# Substitutions in an antibody Fv designed against a HicB-like antitoxin

The target was the HicB-like antitoxin of toxin-antitoxin system domain-containing protein from Chloroflexota.

Target sequence: MEFPALIDGEDGAFGVVFPDIPGVAAMGNTVEEALRNAEDALKDYAIETEVDGEELACPSPMQSVEVPEGSRVVSVSLVLPEVKVS

Starting Fv: VH: QVQLQQPGAELVKPGASVKLSCKASGYTFHHFWMNWVKQRPGQGLEWIGNIFPYDDYEHYNEKFKNKATLTVDTSSSTAYMQLSSLTSDDSAVYYCANFYNFNTYWGQGTLVTVSA VL: DIVMTQAAPSVPVTPGESVSISCRSSKSVVTSSGIMQLYWFLQRPGQSPQLLIYRATERFSGVPDRFSGSGSGTAFTLRISRVEAEDVGVYYCLQNTRAKYTFGAGTKLELK

Predicted structure:
């Protein structure tokens, strides 16, 4: 599952939000750190949502996401419960 | 450098409302939850609620749900908390704060005094 | 809602002694990925709270190594080795699981 995410900021203060998932965000000193933290935040959201018995938000297509000035859109993967991997 | 700037004091009358401000700088305002915390003189910290400026998503401590209203103005990087129907129990220092997994930032607090 | 309990309202201490401050939660503060969402703050007189420990055990940058955190699930401890005069203040635990935050009532560290 791939969710669009918006990242902006500068060295020492990058932030990531998920347009499809209200209140889920991450931060880092670098782009790589912020995205790693965003993957963790997305994973926590998914597990908590399933524990609560609710359905996950449906990811928007990347092309449909409005990208504010100074931001860029990236894809963040959510790995669902184990499926056979070759 | 992250800073959260709050006015030092507010003097208000019982029954009135007050709107407290918290101006943020040094980070991307809309990517962080803004938290509000109450501390009465000589007492501990109480979490009031938070707001996510990206989408205005809010959480409240049930104790404050009918007392506090949280808003943001992303164009000025400013968060607001309105306190309504003020009583002497509302006399306290009110902090704004950002809590991260690996860092926290606090304003200096606004002392609200409710006096006839 | 998760209740955070700091059973001791104050602890007197002599400089050079070691002290432990306890915090218990009414429910687990561990996320599904195993992260303990538990903070320790110090509030010195007349100041805003400052971060000491995050994720129950991680010292924030610049915090002396005489401060250490430990614990699991619902029971947490802040240990201060060789207490100094500047350690005087009120220590709070904070949990931030499930999108809502809860402070403990605080434990005041007093000299003497």
């Amino acid at each position: 599952m791939e969710f669009p995410a918006l990242i902006d900021g500068e060295d020492g203060a990058f932030g990531v939000v998920f347009p499809d998932i209200p209140g889920v965000a991450a931060m880092g000193n670098t782009v790589e750190e912020a995205l790693r933290n965003a993957e963790d935040a997305l994973k926590d959201y998914a597990i908590e949502t399933e524990v609560d018995g609710e359905e996950l938000a449906c990811p928007s297509p990347m092309q449909s996401v409005e990208v504010p000035e100074g931001s860029r859109v990236v894809s963040v993967s959510l790995v669902l419960p184990e499926v056979k991997v070759s | 450098q992250v800073q959260l700037q709050q006015p030092g004091a507010e003097l208000v009358k019982p029954g009135a409302s007050v709107k407290l401000s918290c101006k943020a700088s040094g980070y991307t305002f809309h990517h962080f939850w803004m938290n509000w915390v109450k501390q009465r003189p000589g007492q501990g910290l109480e979490w009031i609620g938070n707001i996510f400026p990206y989408d205005d998503y809010e959480h409240y401590n049930e104790k404050f749900k009918n007392k506090a209203t949280l808003t943001v103005d992303t164009s000025s990087s400013t968060a607001y908390m309105q306190l309504s129907s003020l009583t002497s129990d509302d006399s306290a220092v009110y902090y704004c704060a950002n809590f991260y997994n690996f860092n926290t930032y606090w304003g200096q607090g606004t002392l609200v005094t409710v006096s006839a | 809602d998760i209740v955070m309990t700091q059973a001791a309202p104050s602890v007197p201490v002599t400089p050079g002694e070691s002290v432990s401050i306890s915090c218990r939660s009414s429910k687990s503060v561990v996320t599904s990925s195993g992260i303990m969402q538990l903070y320790w703050f110090l509030q010195r007189p007349g100041q805003s709270p400052q971060l000491l420990i995050y994720r129950a055990t991680e010292r924030f940058s610049g915090v002396p190594d005489r401060f250490s955190g430990s614990g699991s699930g619902t029971a947490f401890t802040l240990r201060i080795s060789r207490v100094e005069a500047e350690d005087v203040g009120v220590y709070y635990c904070l949990q931030n699981t499930r999108a809502k935050y809860t402070f403990g009532a605080g434990t005041k560290l007093e000299l003497k």

Every structure and effect described here was predicted, and none was measured.

## 1. Heavy D55E, Y100I and F102M

With heavy D55E, Y100I and F102M (numbered sequentially along each chain), predicted binding was weaker than for the starting design, which remained the parent. The substitutions lengthened an acidic side chain in CDR-H2 and removed two aromatic rings from CDR-H3. Neither design could be placed reliably on the target, so contacts offered no explanation.

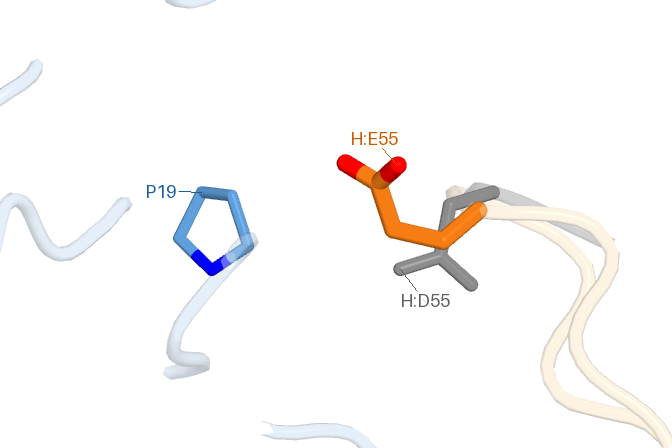
Heavy D55E near target Pro19, with the old binder overlaid on the new pose, the old side chain gray, the new one orange and the target blue. In every panel, a dashed line is a polar contact in that particular model; the text follows the consensus of the predictions, so the two can differ.

## 2. Light I35K

Light I35K raised predicted affinity and gave a new parent. A defined binding mode emerged, in which this CDR-L1 lysine formed a salt bridge with target Asp40 and a hydrogen bond to target Asn37. Isoleucine can make neither interaction, so the amine probably helped anchor the loop on the target's acidic helix.

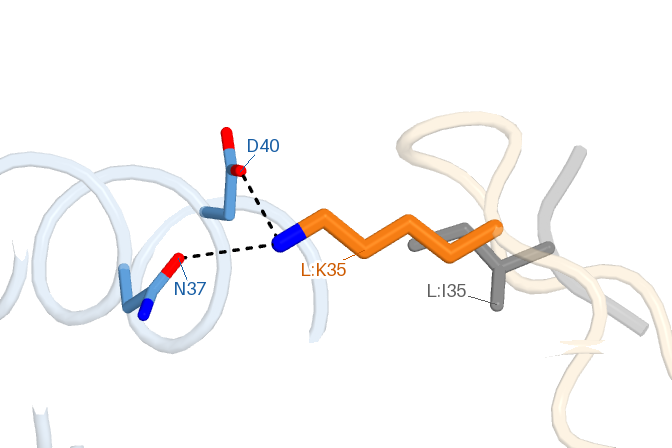
Light I35K beside target Asn37 and Asp40.

## 3. Light R98M

Light R98M was predicted to be tolerated, without displacing the parent. In CDR-L3, arginine had lain against target Glu48 and paired with Asp52, whereas methionine rested on target Asp44 and Glu48. That packing, with a new hydrogen bond from light Ser33 to target Asp40, may have offset the lost salt bridge.

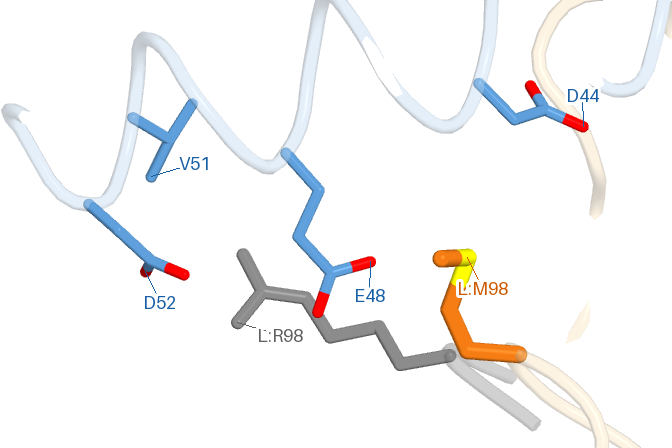
Light R98M with target Asp44, Glu48 and Asp52.

## 4. Heavy T28R

Heavy T28R left predicted affinity essentially unchanged and was not kept. The CDR-H1 threonine had only grazed target Asp8, while arginine formed a salt bridge with it and a hydrogen bond to the target's Glu69 backbone. The cost of ordering and desolvating a long, charged side chain may have cancelled these gains.

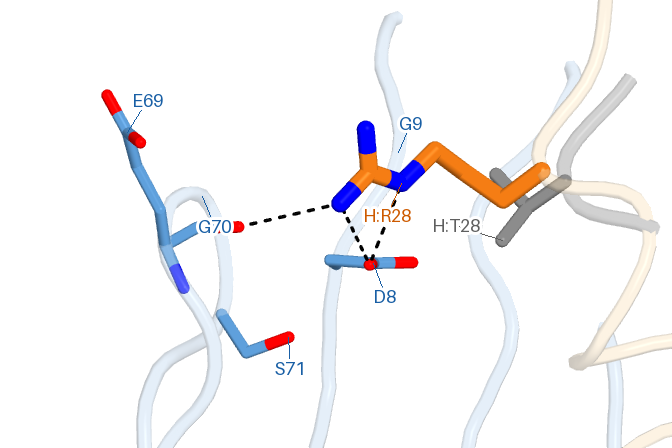
Heavy T28R near target Asp8 and Glu69.

## 5. Heavy F102V and light S33K

Combining heavy F102V with light S33K made predicted binding far weaker, and the parent stood. Light Ser33 had hydrogen-bonded to target Asp44 through both backbone and hydroxyl, while heavy Phe102 made only marginal contact. The variant had no reliable pose. Lysine may have been too long for the serine's site despite its complementary charge, although neither substitution was tested alone.

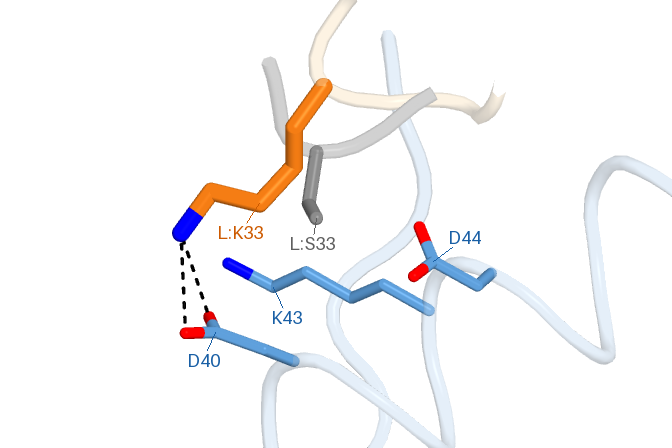
Light S33K with target Asp40, Lys43 and Asp44.

## 6. Heavy H30R, H31F and F102E

The variant carrying heavy H30R, H31F and F102E was predicted to bind far better and became the parent. Where heavy His30 had scarcely reached the target, arginine formed a salt bridge with Asp8 and a hydrogen bond to Ser71. Heavy Phe31 gave up histidine's hydrogen bonds to target Asp8 and Gly15 but covered more of the strands, adding Leu6, Ile7 and Val16.

In CDR-H3, heavy Glu102 gained a hydrogen bond to target Asn29, though it lay near the similarly charged Glu33. A ring on the hydrophobic patch with a cation beside it plausibly explained the gain, but the three contributions could not be separated.

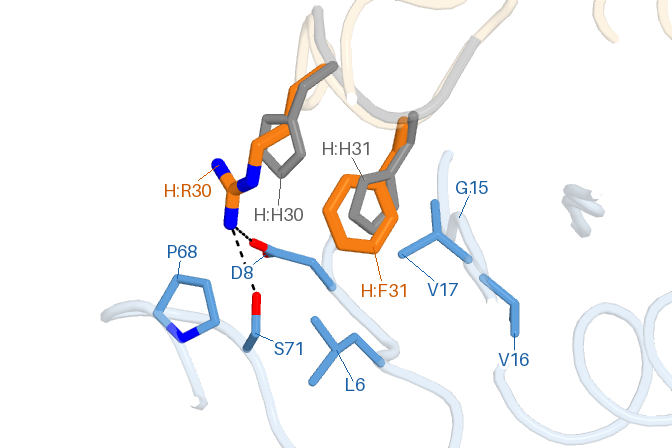
Heavy H31F and H30R against target Leu6, Asp8, Val17 and Ser71.

## 7. Heavy F52V and Y54V, light R55L

Heavy F52V and Y54V with light R55L were predicted to be severely damaging and were discarded. The two CDR-H2 rings had covered target Leu6, Val17, Pro19, Gly23 and Ala25, while light Arg55 only brushed target Asn37. No dependable pose remained, perhaps because valines were too short to span this nonpolar surface.

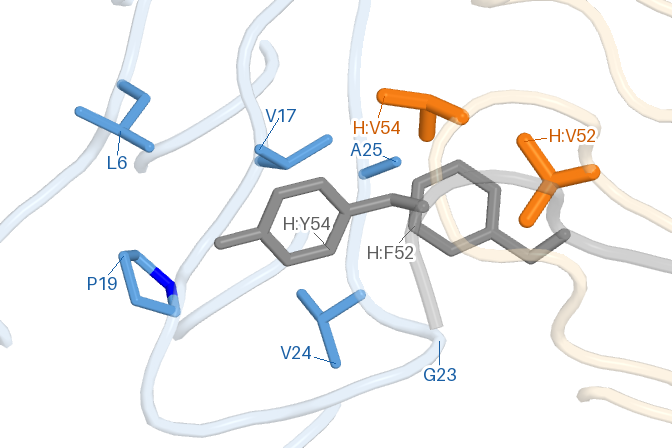
Heavy Y54V and F52V with target Leu6, Val17, Pro19 and Ala25.

## 8. Heavy F31L and F32T

Predicted affinity fell steeply with heavy F31L and F32T, so the parent was retained. Heavy Phe31 had lain across the target strands, and heavy Phe32 against target Gly15 and Met27. With both rings gone the Fv could not be placed with confidence, which suggested that CDR-H1 packing helped to set its orientation.

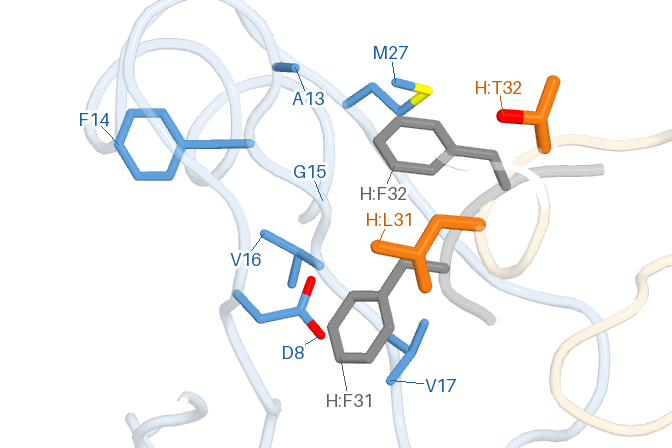
Heavy F31L and F32T near target Asp8, Gly15, Val17 and Met27.

## 9. Light S33Y and R98V

Light S33Y and R98V were predicted to destabilize the complex greatly, and neither was kept. The variant's binding mode was uncertain. Light Arg98 had been peripheral in this parent and had earlier tolerated methionine, so the likelier cause was a bulky tyrosine where serine had fitted against target Asp40 and Asp44.

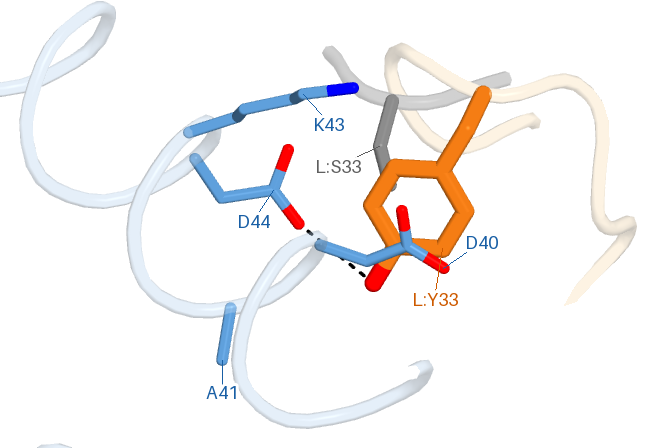
Light S33Y beside target Asp40, Lys43 and Asp44.

## 10. Heavy W33Y and F52L

Predicted binding was stronger with heavy W33Y and F52L, and both were carried forward. Tyrosine preserved tryptophan's contact with target Gly23 and added a hydrogen bond to its backbone. Leucine still met target Gly23 and Ala25 but, unlike phenylalanine, missed Val17. Nearby, heavy Arg30 moved its hydrogen bond from target Ser71 to the Glu69 backbone. The tyrosine's new bond may have helped, although the pair changed together.

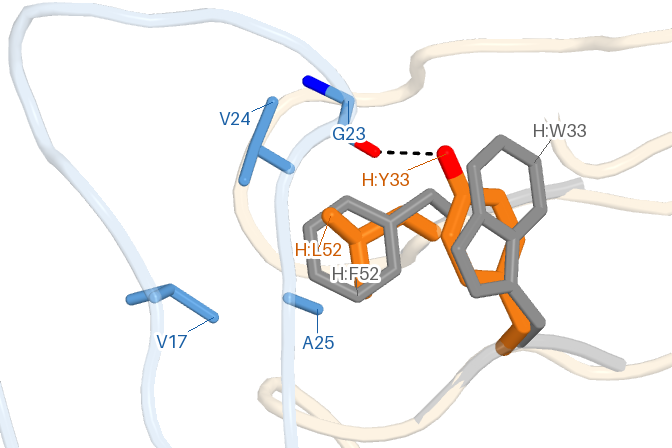
Heavy F52L and W33Y with target Val17, Gly23 and Ala25.

## 11. Heavy Y27E and F32S, light S32G

Heavy Y27E and F32S with light S32G were predicted to be advantageous and defined the next parent. Heavy Glu27 exchanged a faint contact with target Ala13 for packing against Gly9 and Glu10, despite the latter's charge. Heavy Ser32 retained only target Met27 among the ring's partners, and light Gly32 kept only the backbone hydrogen bond to target Asp44.

The benefit may have been indirect. Heavy Thr28 now hydrogen-bonded to target Asp8 and settled against Ala13 and Phe14, a surface that heavy Phe32 had previously occupied.

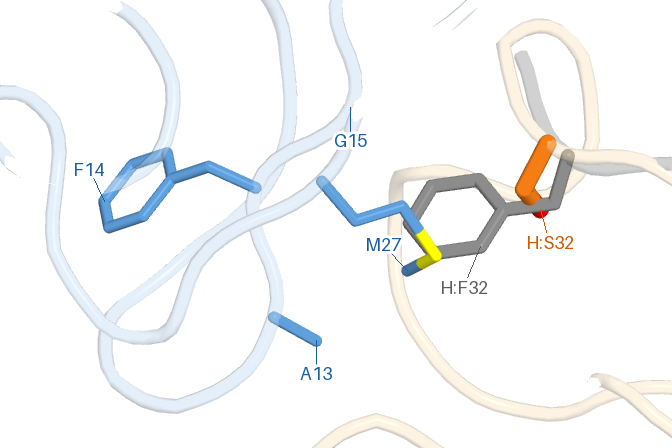
Heavy F32S near target Ala13, Phe14, Gly15 and Met27.

## 12. Heavy E102R, light G32M and S33A

Heavy E102R with light G32M and S33A made little difference to predicted binding, and the parent stayed. Arginine replaced a likely repulsion from target Glu33 with a salt bridge, and methionine reached target Ile47 and Glu48. Alanine lost the hydroxyl bond to target Asp44 but kept the backbone bond. Gains and losses may have balanced.

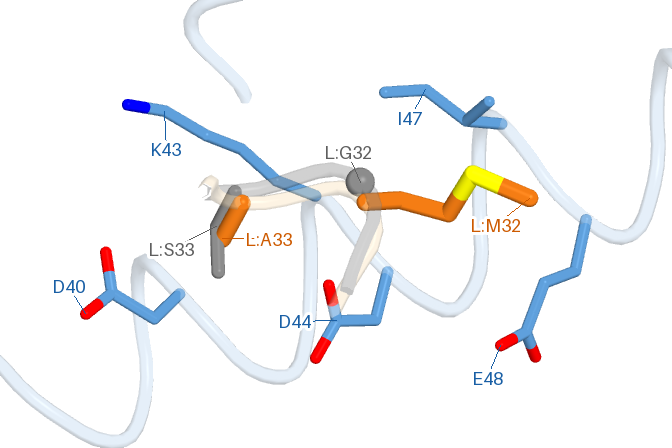
Light S33A and G32M along target Asp40, Asp44, Ile47 and Glu48.

## 13. Heavy S32G, L52I and Y57I

The Fv bearing heavy S32G, L52I and Y57I was predicted to bind worse and was set aside. Glycine loosened the contact with target Met27, heavy Ile52 shifted from target Val17 to Val24, and heavy Ile57 stayed on target Pro22 and Gly23. Heavy Tyr100 also lost target Ala26 and Asn37, suggesting a poorer fit across several loops.

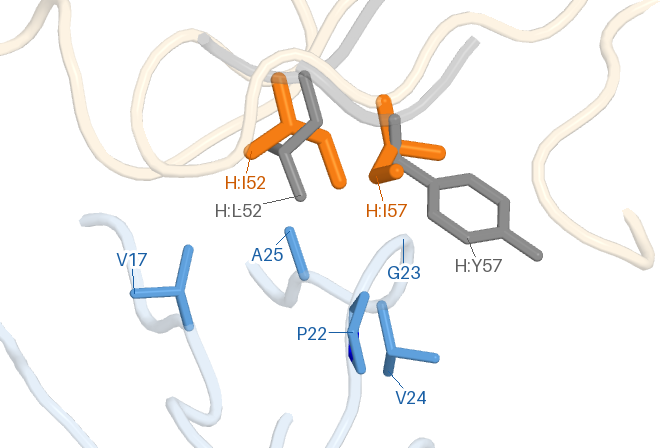
Heavy L52I and Y57I with target Val17, Pro22, Gly23 and Val24.

## 14. Heavy E27Y, T28S and N103F

Predicted affinity held about level with heavy E27Y, T28S and N103F, which were not adopted. Heavy residue 27 left target Gly9 and Glu10 for Met27, and serine kept only threonine's hydrogen bond to target Asp8. Phenylalanine traded a hydrogen bond to target Asn29 for broader packing over Met27 to Asn29, possibly compensating for the losses.

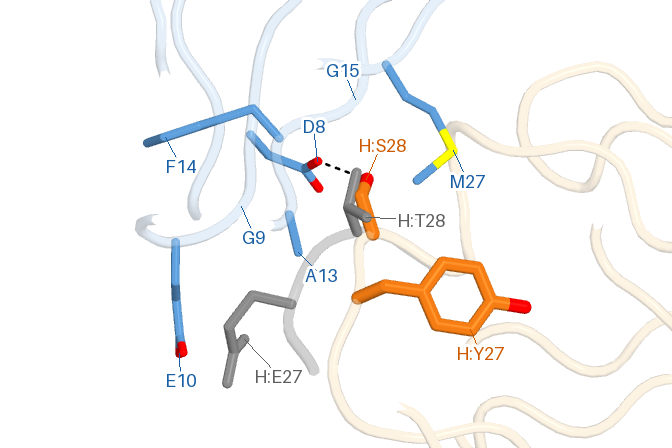
Heavy T28S and E27Y near target Asp8, Glu10 and Met27.

## 15. Heavy T28H and F31R

Heavy T28H and F31R lowered predicted affinity, leaving the parent in place. Arginine preserved most of the ring's contacts and added a salt bridge with target Asp8, but histidine lost threonine's hydrogen bonds to target Asp8 and the Gly15 backbone. Either that loss or a charge laid over the hydrophobic patch could have been responsible.

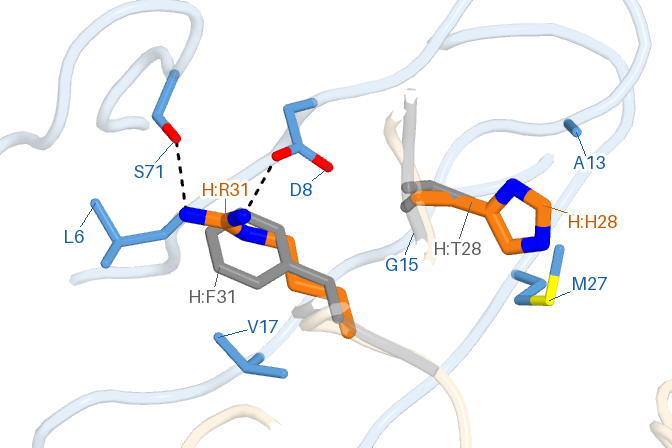
Heavy F31R and T28H with target Leu6, Asp8, Gly15 and Val17.

## 16. Heavy T28I, F31Y and Y54N

Together, heavy T28I, F31Y and Y54N were predicted to destabilize the complex and were dropped. Isoleucine lacked threonine's hydrogen-bonding hydroxyl. Tyrosine bonded to target Asp8 but left Leu6 and Ile7, while asparagine kept target Val17 and lost Leu6 and Pro19. Uncovering this nonpolar surface probably contributed.

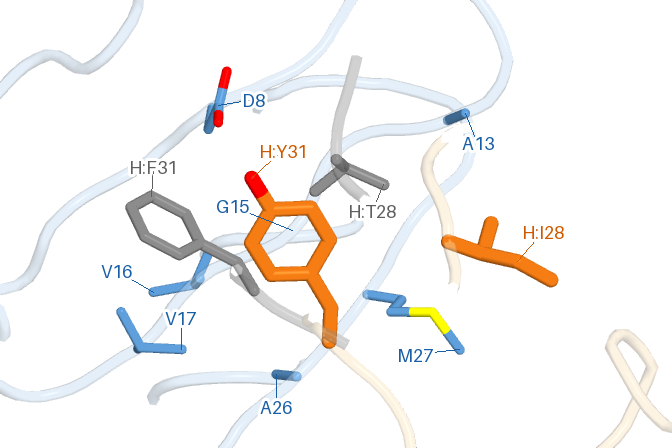
Heavy F31Y and T28I beside target Asp8, Ala13, Val17 and Met27.

## 17. Heavy Y33R

Heavy Y33R weakened predicted binding and was not retained. Arginine still hydrogen-bonded to the target's Gly23 backbone but lost the ring's packing on Gly23 and Ala25. Heavy Thr28 also lost its bonds to target Asp8 and Gly15. The site therefore appeared to need packing that a hydrogen bond alone could not replace.

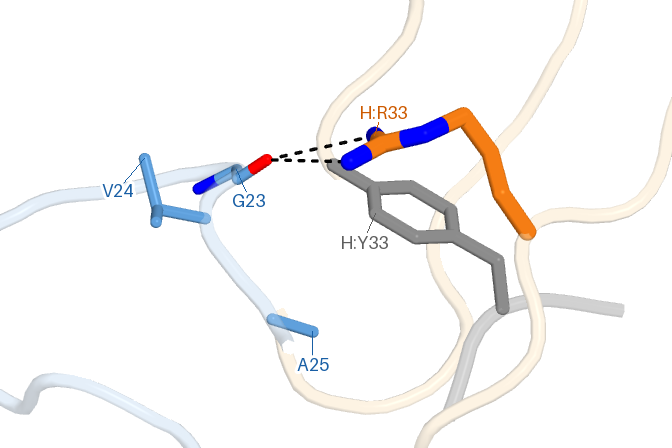
Heavy Y33R with target Gly23, Val24 and Ala25.

## 18. Heavy Y100W and N103W, light S33D

Heavy Y100W and N103W with light S33D were predicted to be damaging, and the parent was kept. Heavy Trp100 met the same residues as tyrosine, and heavy Trp103 gained packing and a bond to the target's Gly12 backbone. Light Asp33, however, lost serine's hydrogen bonds and placed a negative charge beside target Asp40 and Asp44. Repulsion was a plausible cause, though not an isolated one.

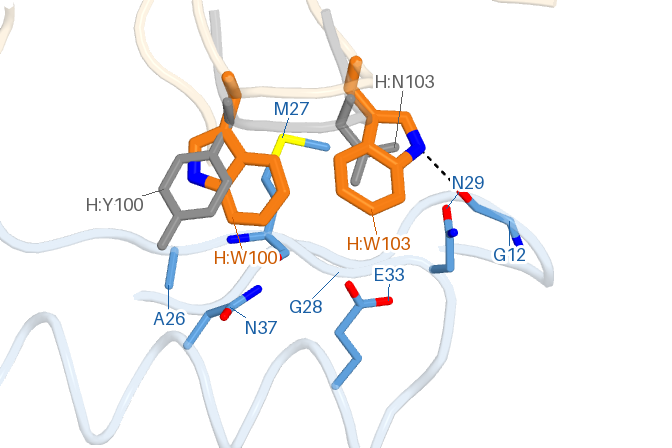
Heavy N103W and Y100W near target Gly12, Met27, Asn29 and Asn37.

## The resulting design

The best design came from trial 11 and was predicted to bind far better than the starting Fv, with a confidently modelled interface. It carried heavy Y27E, H30R, H31F, F32S, W33Y, F52L and F102E, and light S32G and I35K.

Final Fv: VH: QVQLQQPGAELVKPGASVKLSCKASGETFRFSYMNWVKQRPGQGLEWIGNILPYDDYEHYNEKFKNKATLTVDTSSSTAYMQLSSLTSDDSAVYYCANFYNENTYWGQGTLVTVSA VL: DIVMTQAAPSVPVTPGESVSISCRSSKSVVTGSGKMQLYWFLQRPGQSPQLLIYRATERFSGVPDRFSGSGSGTAFTLRISRVEAEDVGVYYCLQNTRAKYTFGAGTKLELK

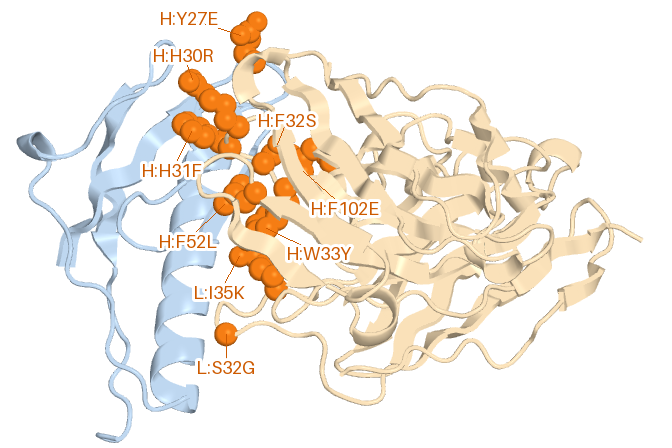
The final complex, with the target pale blue, the binder pale orange and side chains that differ from the start as orange spheres.

## What the predictions favored

On the target's strands and adjoining loops, the predictions favored nonpolar cover with polar contacts at its edge. Heavy Phe31 and Tyr54 covered target Leu6 and Val17, heavy Tyr33 and Leu52 met target Gly23 and Ala25, and heavy Thr28 and Arg30 offered a hydroxyl and a cation to target Asp8. On the acidic helix, they favored lysine at light 35 opposite target Asp40, and a small, neutral residue at light 33 beside target Asp44. CDR-H3 contacted target Met27 and Asn29, with either charge tolerated at heavy 102.

The changes to avoid were bulky or charged residues at light 33, arginine at heavy 33, and replacement of heavy Phe31 or Tyr54. Extra salt bridges did not reliably raise predicted affinity. Of these preferences, only those for light Lys35 and against heavy Arg33 were isolated by single substitutions; the others were inferred mainly from combinations.